The target was a DUF1858 domain-containing protein from Bacillota.

Target sequence: MSEKIIDIKDSVYQICSSYPEIMNILSDMGFTDITKPGMLNTVGRFMTLDKGARLKKLNLDELIDKLNNHGFQIIRR

Starting antibody Fv, numbered sequentially along each chain: VH: QVQLQQSGPELVRPGVSVKISCKGSGHTFTISLSHWVRQSHVKSLEWIGVIFLEDGGTNYNQRFKGKATMTVDKSSSTAYLELARLTSEDSAIYYCSRAEVSDDNFLDYWGQGTTLTVSS VL: DIMLTQSPLSLPVSLGDQASISCRSSQGLLFFNGDTLLEWYLQKPGQSPKLLIYKASNRYSGVPDRFSGSGSGTDFILKISRVEAEDLGVYYCFQDYDIPYTFGGGTKLEIK

This is the structural model for those sequences.
Amino acid sequence: MSEKIIDIKDSVYQICSSYPEIMNILSDMGFTDITKPGMLNTVGRFMTLDKGARLKKLNLDELIDKLNNHGFQIIRR
Amino acid sequence: QVQLQQSGPELVRPGVSVKISCKGSGHTFTISLSHWVRQSHVKSLEWIGVIFLEDGGTNYNQRFKGKATMTVDKSSSTAYLELARLTSEDSAIYYCSRAEVSDDNFLDYWGQGTTLTVSS
Amino acid sequence: DIMLTQSPLSLPVSLGDQASISCRSSQGLLFFNGDTLLEWYLQKPGQSPKLLIYKASNRYSGVPDRFSGSGSGTDFILKISRVEAEDLGVYYCFQDYDIPYTFGGGTKLEIK
Repeated sequence: MSEKIIDIKDSVYQICSSYPEIMNILSDMGFTDITKPGMLNTVGRFMTLDKGARLKKLNLDELIDKLNNHGFQIIRR
Repeated sequence: QVQLQQSGPELVRPGVSVKISCKGSGHTFTISLSHWVRQSHVKSLEWIGVIFLEDGGTNYNQRFKGKATMTVDKSSSTAYLELARLTSEDSAIYYCSRAEVSDDNFLDYWGQGTTLTVSS
Repeated sequence: DIMLTQSPLSLPVSLGDQASISCRSSQGLLFFNGDTLLEWYLQKPGQSPKLLIYKASNRYSGVPDRFSGSGSGTDFILKISRVEAEDLGVYYCFQDYDIPYTFGGGTKLEIK
């Protein structure tokens, strides 16, 4: 099985530039603003999945599970 | 309707610092980005950077690192641009522009501009 | 930095003429999501810039339909089908594809 790897500390910008299909996953989970180009190009460069989940009051573990179901492996340190 | 009111014109000597303000009012934004752009006769329009009002996060044009410092006061919906060690090359009109986070993030709201004149 | 090169620098017209303004980017402006991140602004004398066209071809709210934007890749055009007195001023293209964001040098639309 092919592994697509995301470091949990990567910026949302880095994640989406590496794997553009993640933008739809994030939007479906409630991250609708950060995936817009103006936000992604700016805030997305210092925003991470865990910071974004806290700000949006979303469940980070649910997000990770959804990404795993789409073939992404999340590295946690 | 969104209005952006900038502080008034500045006439200063070389070597000093100035701080320009940009106050937003009449908006329904929950979150906004504040951009700074300058316009000179020589270089026309130059993007300085952007600051996120929510947490003060910034992205600077590399040309303006060390020259420009952007800050925000979230409670008053006010963004600030501080310009240090001014020279005549910094004489320009300085604009703030804001983008609504919930929309596509264009520079669609502009302040009236703040004229900075650095005399020798 | 992404360089935007506008032509012409000055465009003298008569009222009622069609006008075309060119913007060439040093690289493509197609973002991850499929949007082409190029805007057109008009700055009238003594005023702040005002948005006309976003994402290369979309008219901003309240902009007359005599304005149209087109282009893809690196070559972009703003057209005004029938120039009116209120259209006079300096037109700028702008890219918000990557930081630093950059403007074209401007095209002055003026009466012949």

All structures and outcomes described here were predicted by computer, not measured.

The first variant was heavy Gly57Met + light Phe31Leu. Heavy Gly57 had grazed target Phe46, while light Phe31 had rested against target Pro37, Leu40 and Asn41. The variant ranked worse than the starting design. No reliable binding pose emerged, so neither mutation could be singled out.

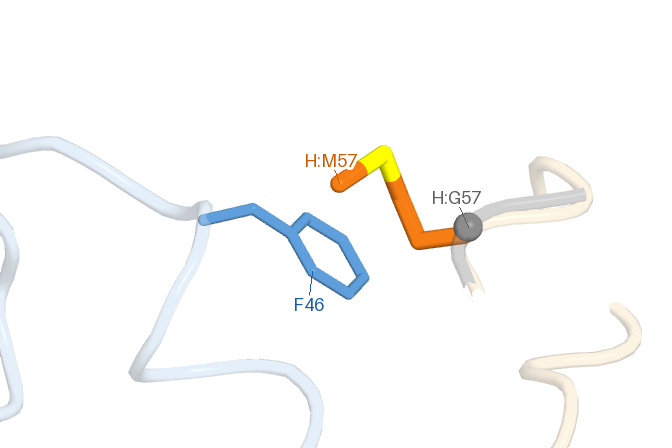
Heavy Gly57Met overlaid on the earlier pose near target Phe46, with the old side chain gray, the new one orange and the target blue. Each close-up shows one of several predicted models, with close polar atoms joined by dashes; only those that persist from model to model count as bonds in the text.

Heavy Gly57Phe + light Phe31Ile replaced the same two residues, in CDR-H2 and CDR-L1. Predicted affinity decreased sharply from the start. Again the antibody could not be placed with confidence. Added bulk at heavy 57, loss of the ring at light 31, or both may have been responsible.

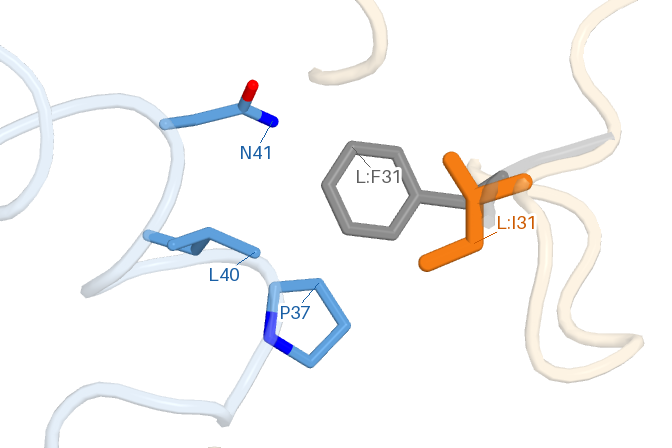
Light Phe31Ile overlaid on the earlier pose, with target Pro37, Leu40 and Asn41.

In heavy Thr58Met + light Tyr97Val, the original threonine had brushed target Phe46, and the tyrosine had hydrogen-bonded through its backbone to target Asn41. This variant ranked better and became the best design so far. Both contacts persisted unchanged, leaving the gain unexplained, although the backbone bond evidently did not need a tyrosine.

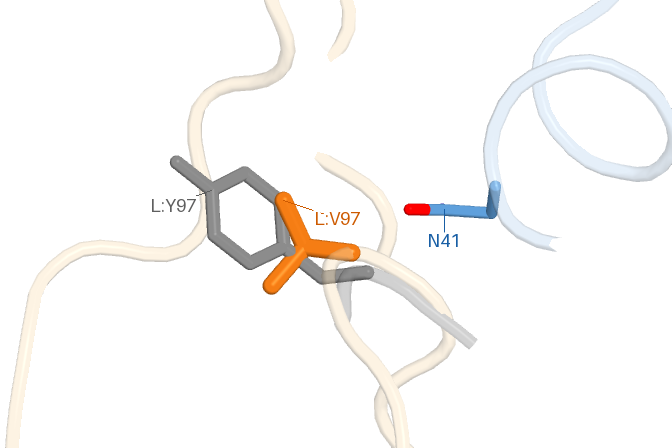
Light Tyr97Val with target Asn41.

Light Phe31Asn alone put a small polar amide where the ring had met target Pro37, Leu40 and Asn41. By the model, it was far less likely to bind than the best design so far. Its pose was uncertain, suggesting that this arrangement of the interface depended on the ring's packing.

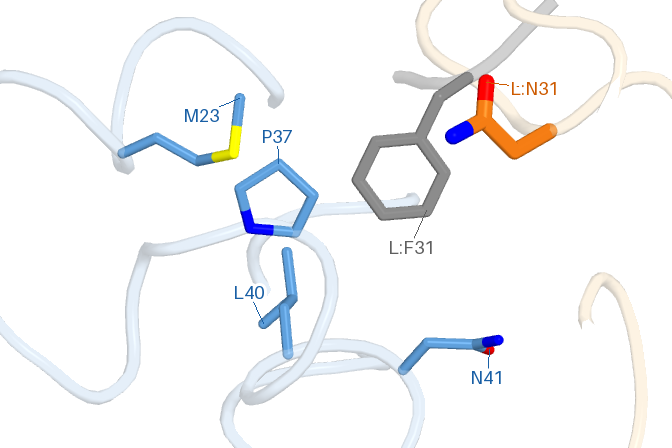
Light Phe31Asn with target Met23, Pro37, Leu40 and Asn41.

Heavy Asn59Gly + light Tyr101Phe removed a CDR-H2 side chain lying against target Thr42 and the hydroxyl of a CDR-L3 tyrosine lying against target Asn41. The predicted effect was positive, and both mutations were carried forward.

The pose shifted. Light Phe101 now met target Thr42, and heavy Gly59 skimmed target Phe46. Light Phe31 gained target Tyr13, light Ile99 gained target Phe46, and the light Val97 backbone bonded to target Arg45. Heavy Phe52, Val101 and Ser102 lost their respective interactions with target Val43, Asp33 and Lys36. Trimming the side chains may have let the antibody settle differently, but their contributions were not separated.

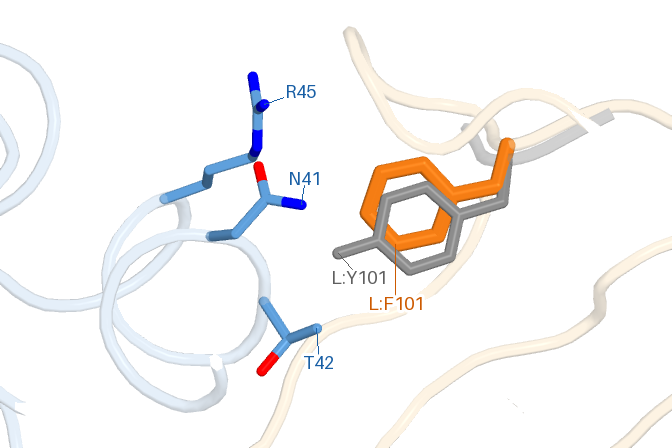
Light Tyr101Phe with target Asn41, Thr42 and Arg45, the old binder overlaid on the new pose.

Heavy Gly57Leu added a side chain where glycine now sat at the fringe of target Val43, Met47 and Leu55. It was inferior by the score to the best design so far. The leucine did pack against target Val43 and Met47, so some other cost, perhaps strain in a loop suited to glycine, apparently outweighed the hydrophobic contact.

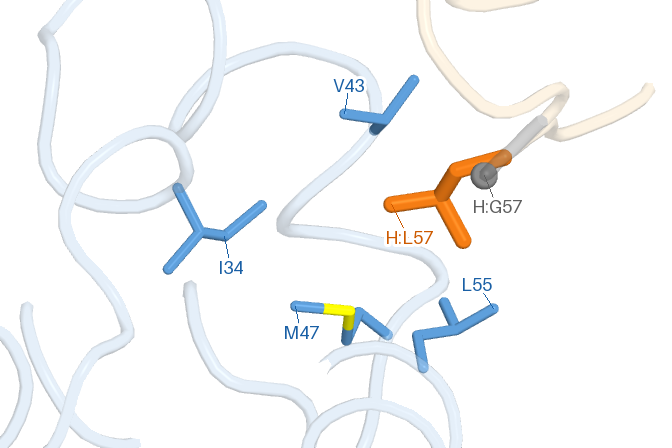
Heavy Gly57Leu with target Ile34, Val43, Met47 and Leu55.

Next came heavy Phe52Tyr + heavy Asp103Asn. The phenylalanine had leaned on target Asp33 and Met39, while the aspartate in CDR-H3 had scarcely reached target Pro37 and Gly38. Predicted affinity was essentially unchanged, and neither mutation was kept. Heavy Tyr52 retained the packing and added a hydrogen bond to target Asp33, while heavy Asn103 stayed peripheral. The new bond may only have repaid the cost of taking polar groups out of water.

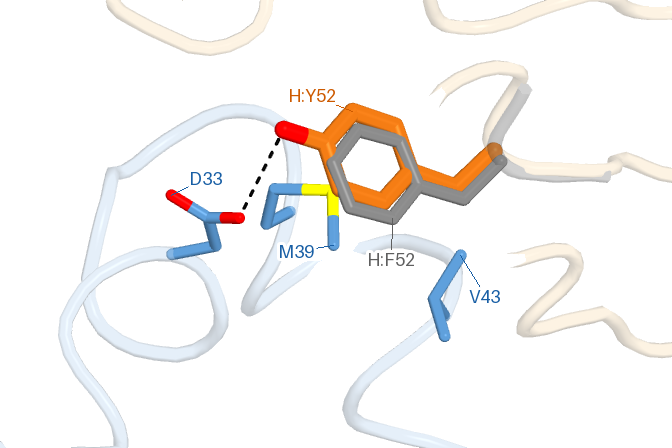
Heavy Phe52Tyr with target Asp33, Met39 and Val43.

Heavy Leu33Gly + heavy Val101Glu changed two residues packed against target Met39. The CDR-H1 leucine had also touched target Gly38, and the CDR-H3 valine had touched target Lys36 and shared a backbone hydrogen bond with target Gly38. The variant ranked far worse. Neither replacement held a stable contact, although heavy Phe52 regained target Val43. Removing one hydrophobic side chain and charging the other probably stripped the methionine of its nonpolar cover.

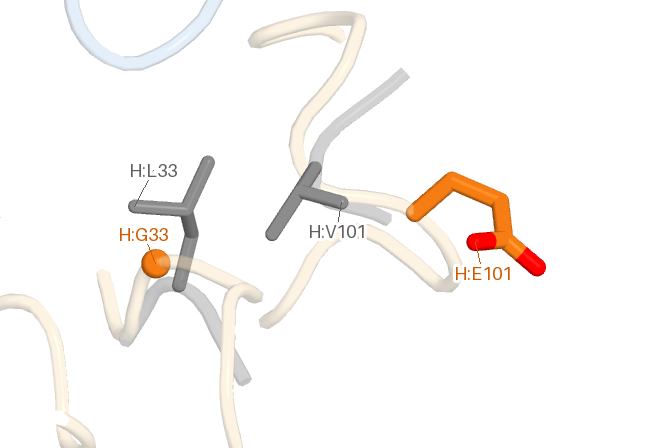
Heavy Leu33Gly + heavy Val101Glu, the old binder overlaid on the new pose, with no target residue near enough to draw.

Heavy Asp103Ser + light Phe31Trp altered the aspartate bordering target Pro37 and Gly38 and enlarged the ring against target Tyr13 and Asn41. It ranked about level with the best design so far and was not adopted. Light Trp31 kept both partners and hydrogen-bonded to each, while heavy Ser103 remained marginal. Extra bonds here seemed to offer little.

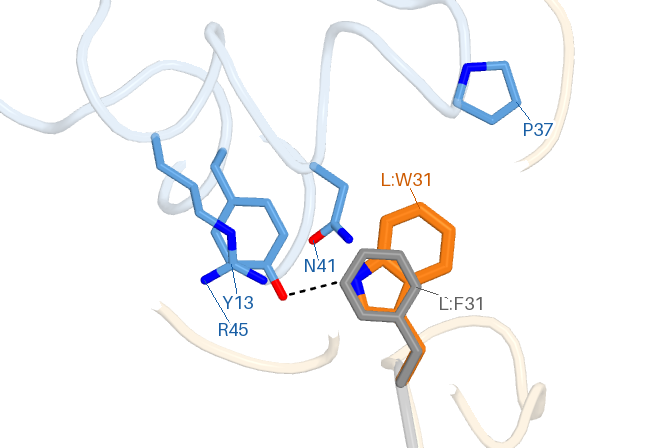
Light Phe31Trp with target Tyr13, Pro37, Asn41 and Arg45.

Light Asp96Val replaced a CDR-L3 residue whose backbone bonded to target Asn41. Predicted affinity decreased. The bond survived, so the contacts did not account for the loss. The aspartate may have supported the loop's shape or complemented the target's nearby positive charge.

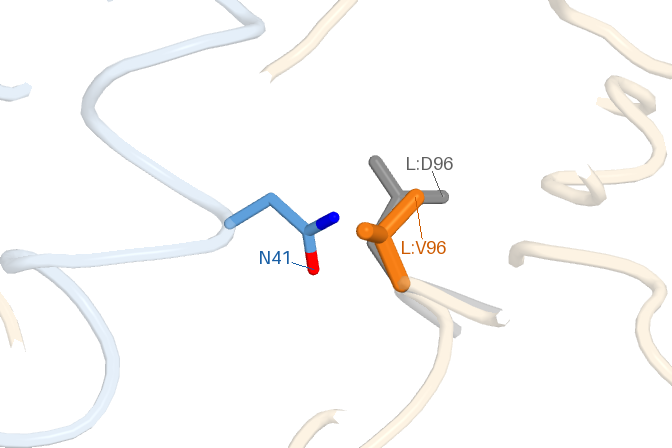
Light Asp96Val with target Asn41.

In heavy Leu33Arg + light Ile99Val, the leucine had covered target Gly38 and Met39, and the isoleucine target Arg45 and Phe46. The predicted effect was negative. Both positions kept those partners, and target Thr42 gained a hydrogen bond from heavy Arg33 and packing from heavy His35. Burying a charge beside methionine, or shortening the light-chain side chain, may have cost more than these additions returned.

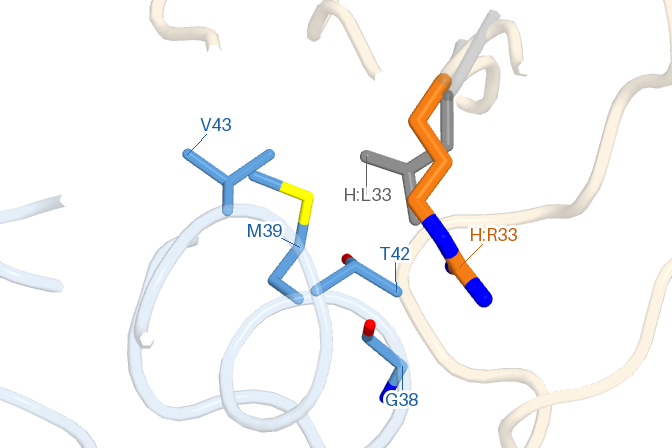
Heavy Leu33Arg with target Gly38, Met39, Thr42 and Val43.

Heavy Val50Ile + heavy Gly59Ala added one carbon each to a valine against target Thr42 and a glycine just reaching target Phe46. By the score, the result was far inferior. Heavy Ile50 still met the threonine, but heavy Ala59 had no lasting contact, and light Ile99 lost target Phe46. New contacts elsewhere, with target Val43, Lys36 and Pro37, did not compensate. There was probably little spare room at this part of CDR-H2.

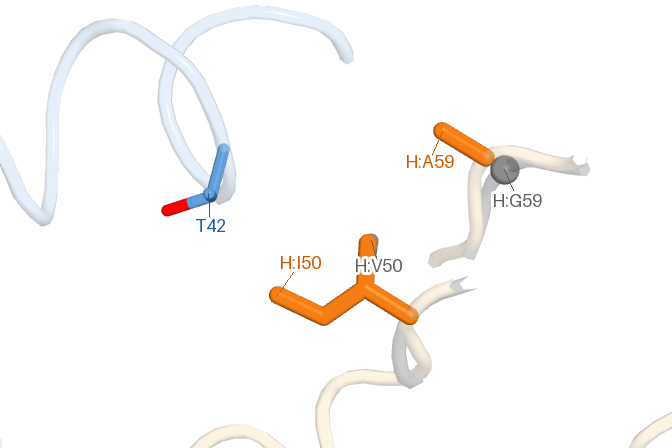
Heavy Val50Ile + heavy Gly59Ala with target Thr42, the old binder overlaid on the new pose.

Heavy Phe106Leu + light Ile99Asp changed a phenylalanine with no consistent target contact and the isoleucine against target Arg45 and Phe46. The model judged this variant less likely to bind. Heavy Leu106 stayed off the target, and light Asp99 kept only target Phe46, forming no salt bridge with the arginine. Nonpolar packing may suit light 99 better, though an indirect effect of the heavy mutation remained possible.

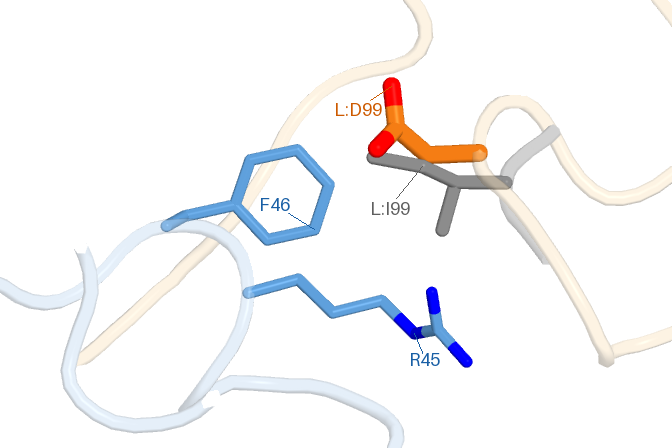
Light Ile99Asp with target Arg45 and Phe46.

Light Asp98Asn neutralized the residue that formed a salt bridge with target Arg45. The predicted effect was neutral, and the aspartate was retained. The asparagine hydrogen-bonded to the same arginine, and heavy Ser102 gained a backbone bond with target Gly38. A polar partner without a charge thus appeared sufficient.

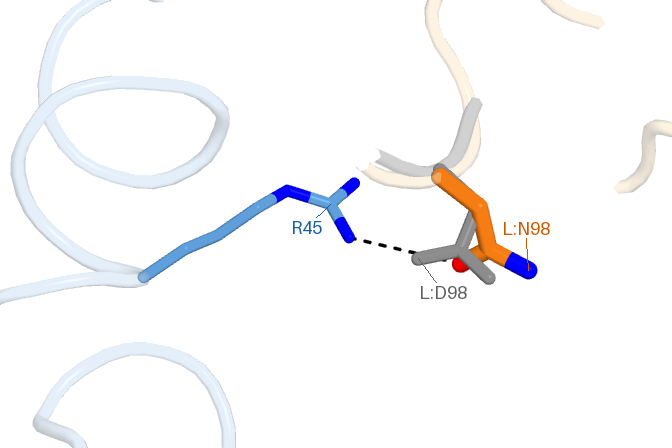
Light Asp98Asn with target Arg45.

Heavy Leu33Phe + heavy Gly59Leu enlarged the leucine on target Gly38 and Met39 and the glycine near target Phe46. It ranked worse than the best design so far. Heavy Phe33 kept only target Met39, while heavy Leu59 reached target Thr42, Arg45 and Phe46. Some contacts of the starting pose returned, but light Val97 lost its bond to target Arg45, and light Ile99 lost target Phe46. The new leucine may have displaced CDR-L3 from these partners.

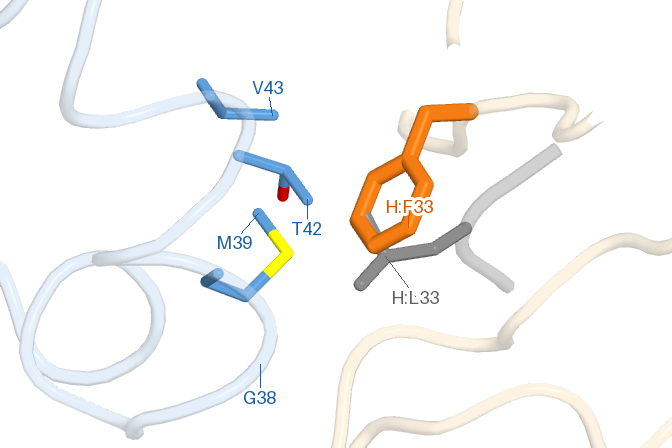
Heavy Leu33Phe with target Gly38, Met39, Thr42 and Val43.

Light Phe31Asn was then made in the best design so far, where the ring lay against target Tyr13 and Asn41. Predicted affinity increased, and the mutation was kept. Light Asn31 only grazed target Tyr13, so no new contact explained the gain. The same mutation had been strongly unfavorable before the pose shifted, and the added CDR-L3 contacts may since have made the ring dispensable.

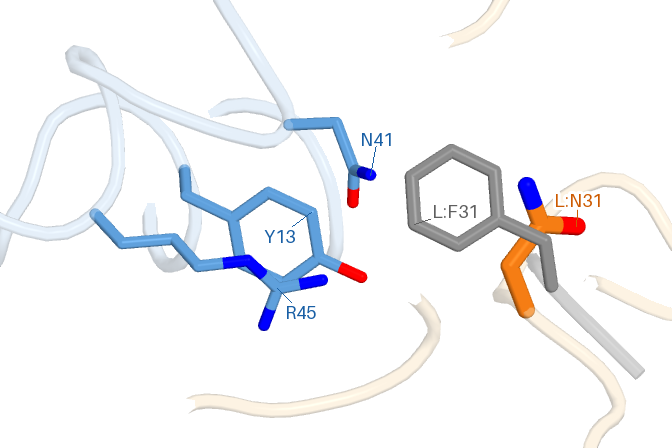
Light Phe31Asn with target Tyr13, Asn41 and Arg45.

Heavy Ser102Lys put a long, charged side chain where serine had lightly touched target Lys36 and Pro37. The ranking hardly moved, and serine stayed. The lysine made only glancing contact with target Pro37 and Gly38, probably leaving its charge in solvent.

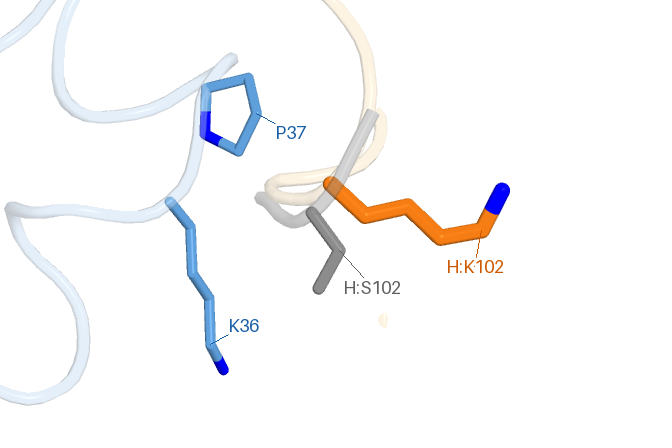
Heavy Ser102Lys with target Lys36 and Pro37.

The best design overall combined heavy Thr58Met + Asn59Gly with light Phe31Asn + Tyr97Val + Tyr101Phe. It ranked far better than the start, and its interface was predicted with confidence.

Final design: VH: QVQLQQSGPELVRPGVSVKISCKGSGHTFTISLSHWVRQSHVKSLEWIGVIFLEDGGMGYNQRFKGKATMTVDKSSSTAYLELARLTSEDSAIYYCSRAEVSDDNFLDYWGQGTTLTVSS VL: DIMLTQSPLSLPVSLGDQASISCRSSQGLLNFNGDTLLEWYLQKPGQSPKLLIYKASNRYSGVPDRFSGSGSGTDFILKISRVEAEDLGVYYCFQDVDIPFTFGGGTKLEIK

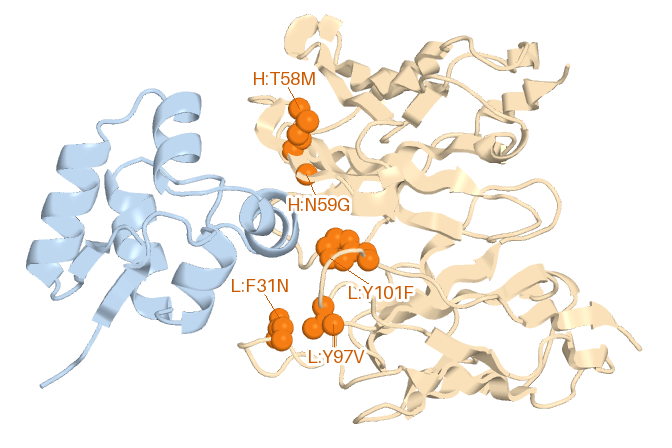
The final complex, with the target pale blue, the binder pale orange and side chains that differ from the start as orange spheres.

The predictions favored nonpolar cover for the target's helical stretch from Gly38 to Phe46. Heavy Leu33, Phe52 and Val101 surrounded target Met39, heavy Val50 and light Phe101 met target Thr42, and heavy Trp47 and light Ile99 met target Phe46. The ring of light Phe32 covered target Tyr13, Ser17 and Met23. Backbone hydrogen bonds joined heavy Val101 and Asp103 to target Gly38, light Asp96 to target Asn41, and light Val97 to target Arg45. Heavy Asp55 paired with target Lys56, and light Asp98 with target Arg45, where asparagine served about as well.

In this pose, the predictions also favored glycine at heavy 57 and 59, aspartate at light 96 and, only after the shift, asparagine at light 31. They argued against enlarging those glycines or placing charges at heavy 33, heavy 101 or light 99, although most of that evidence came from paired mutations. Additional hydrogen bonds alone did not reliably raise predicted affinity.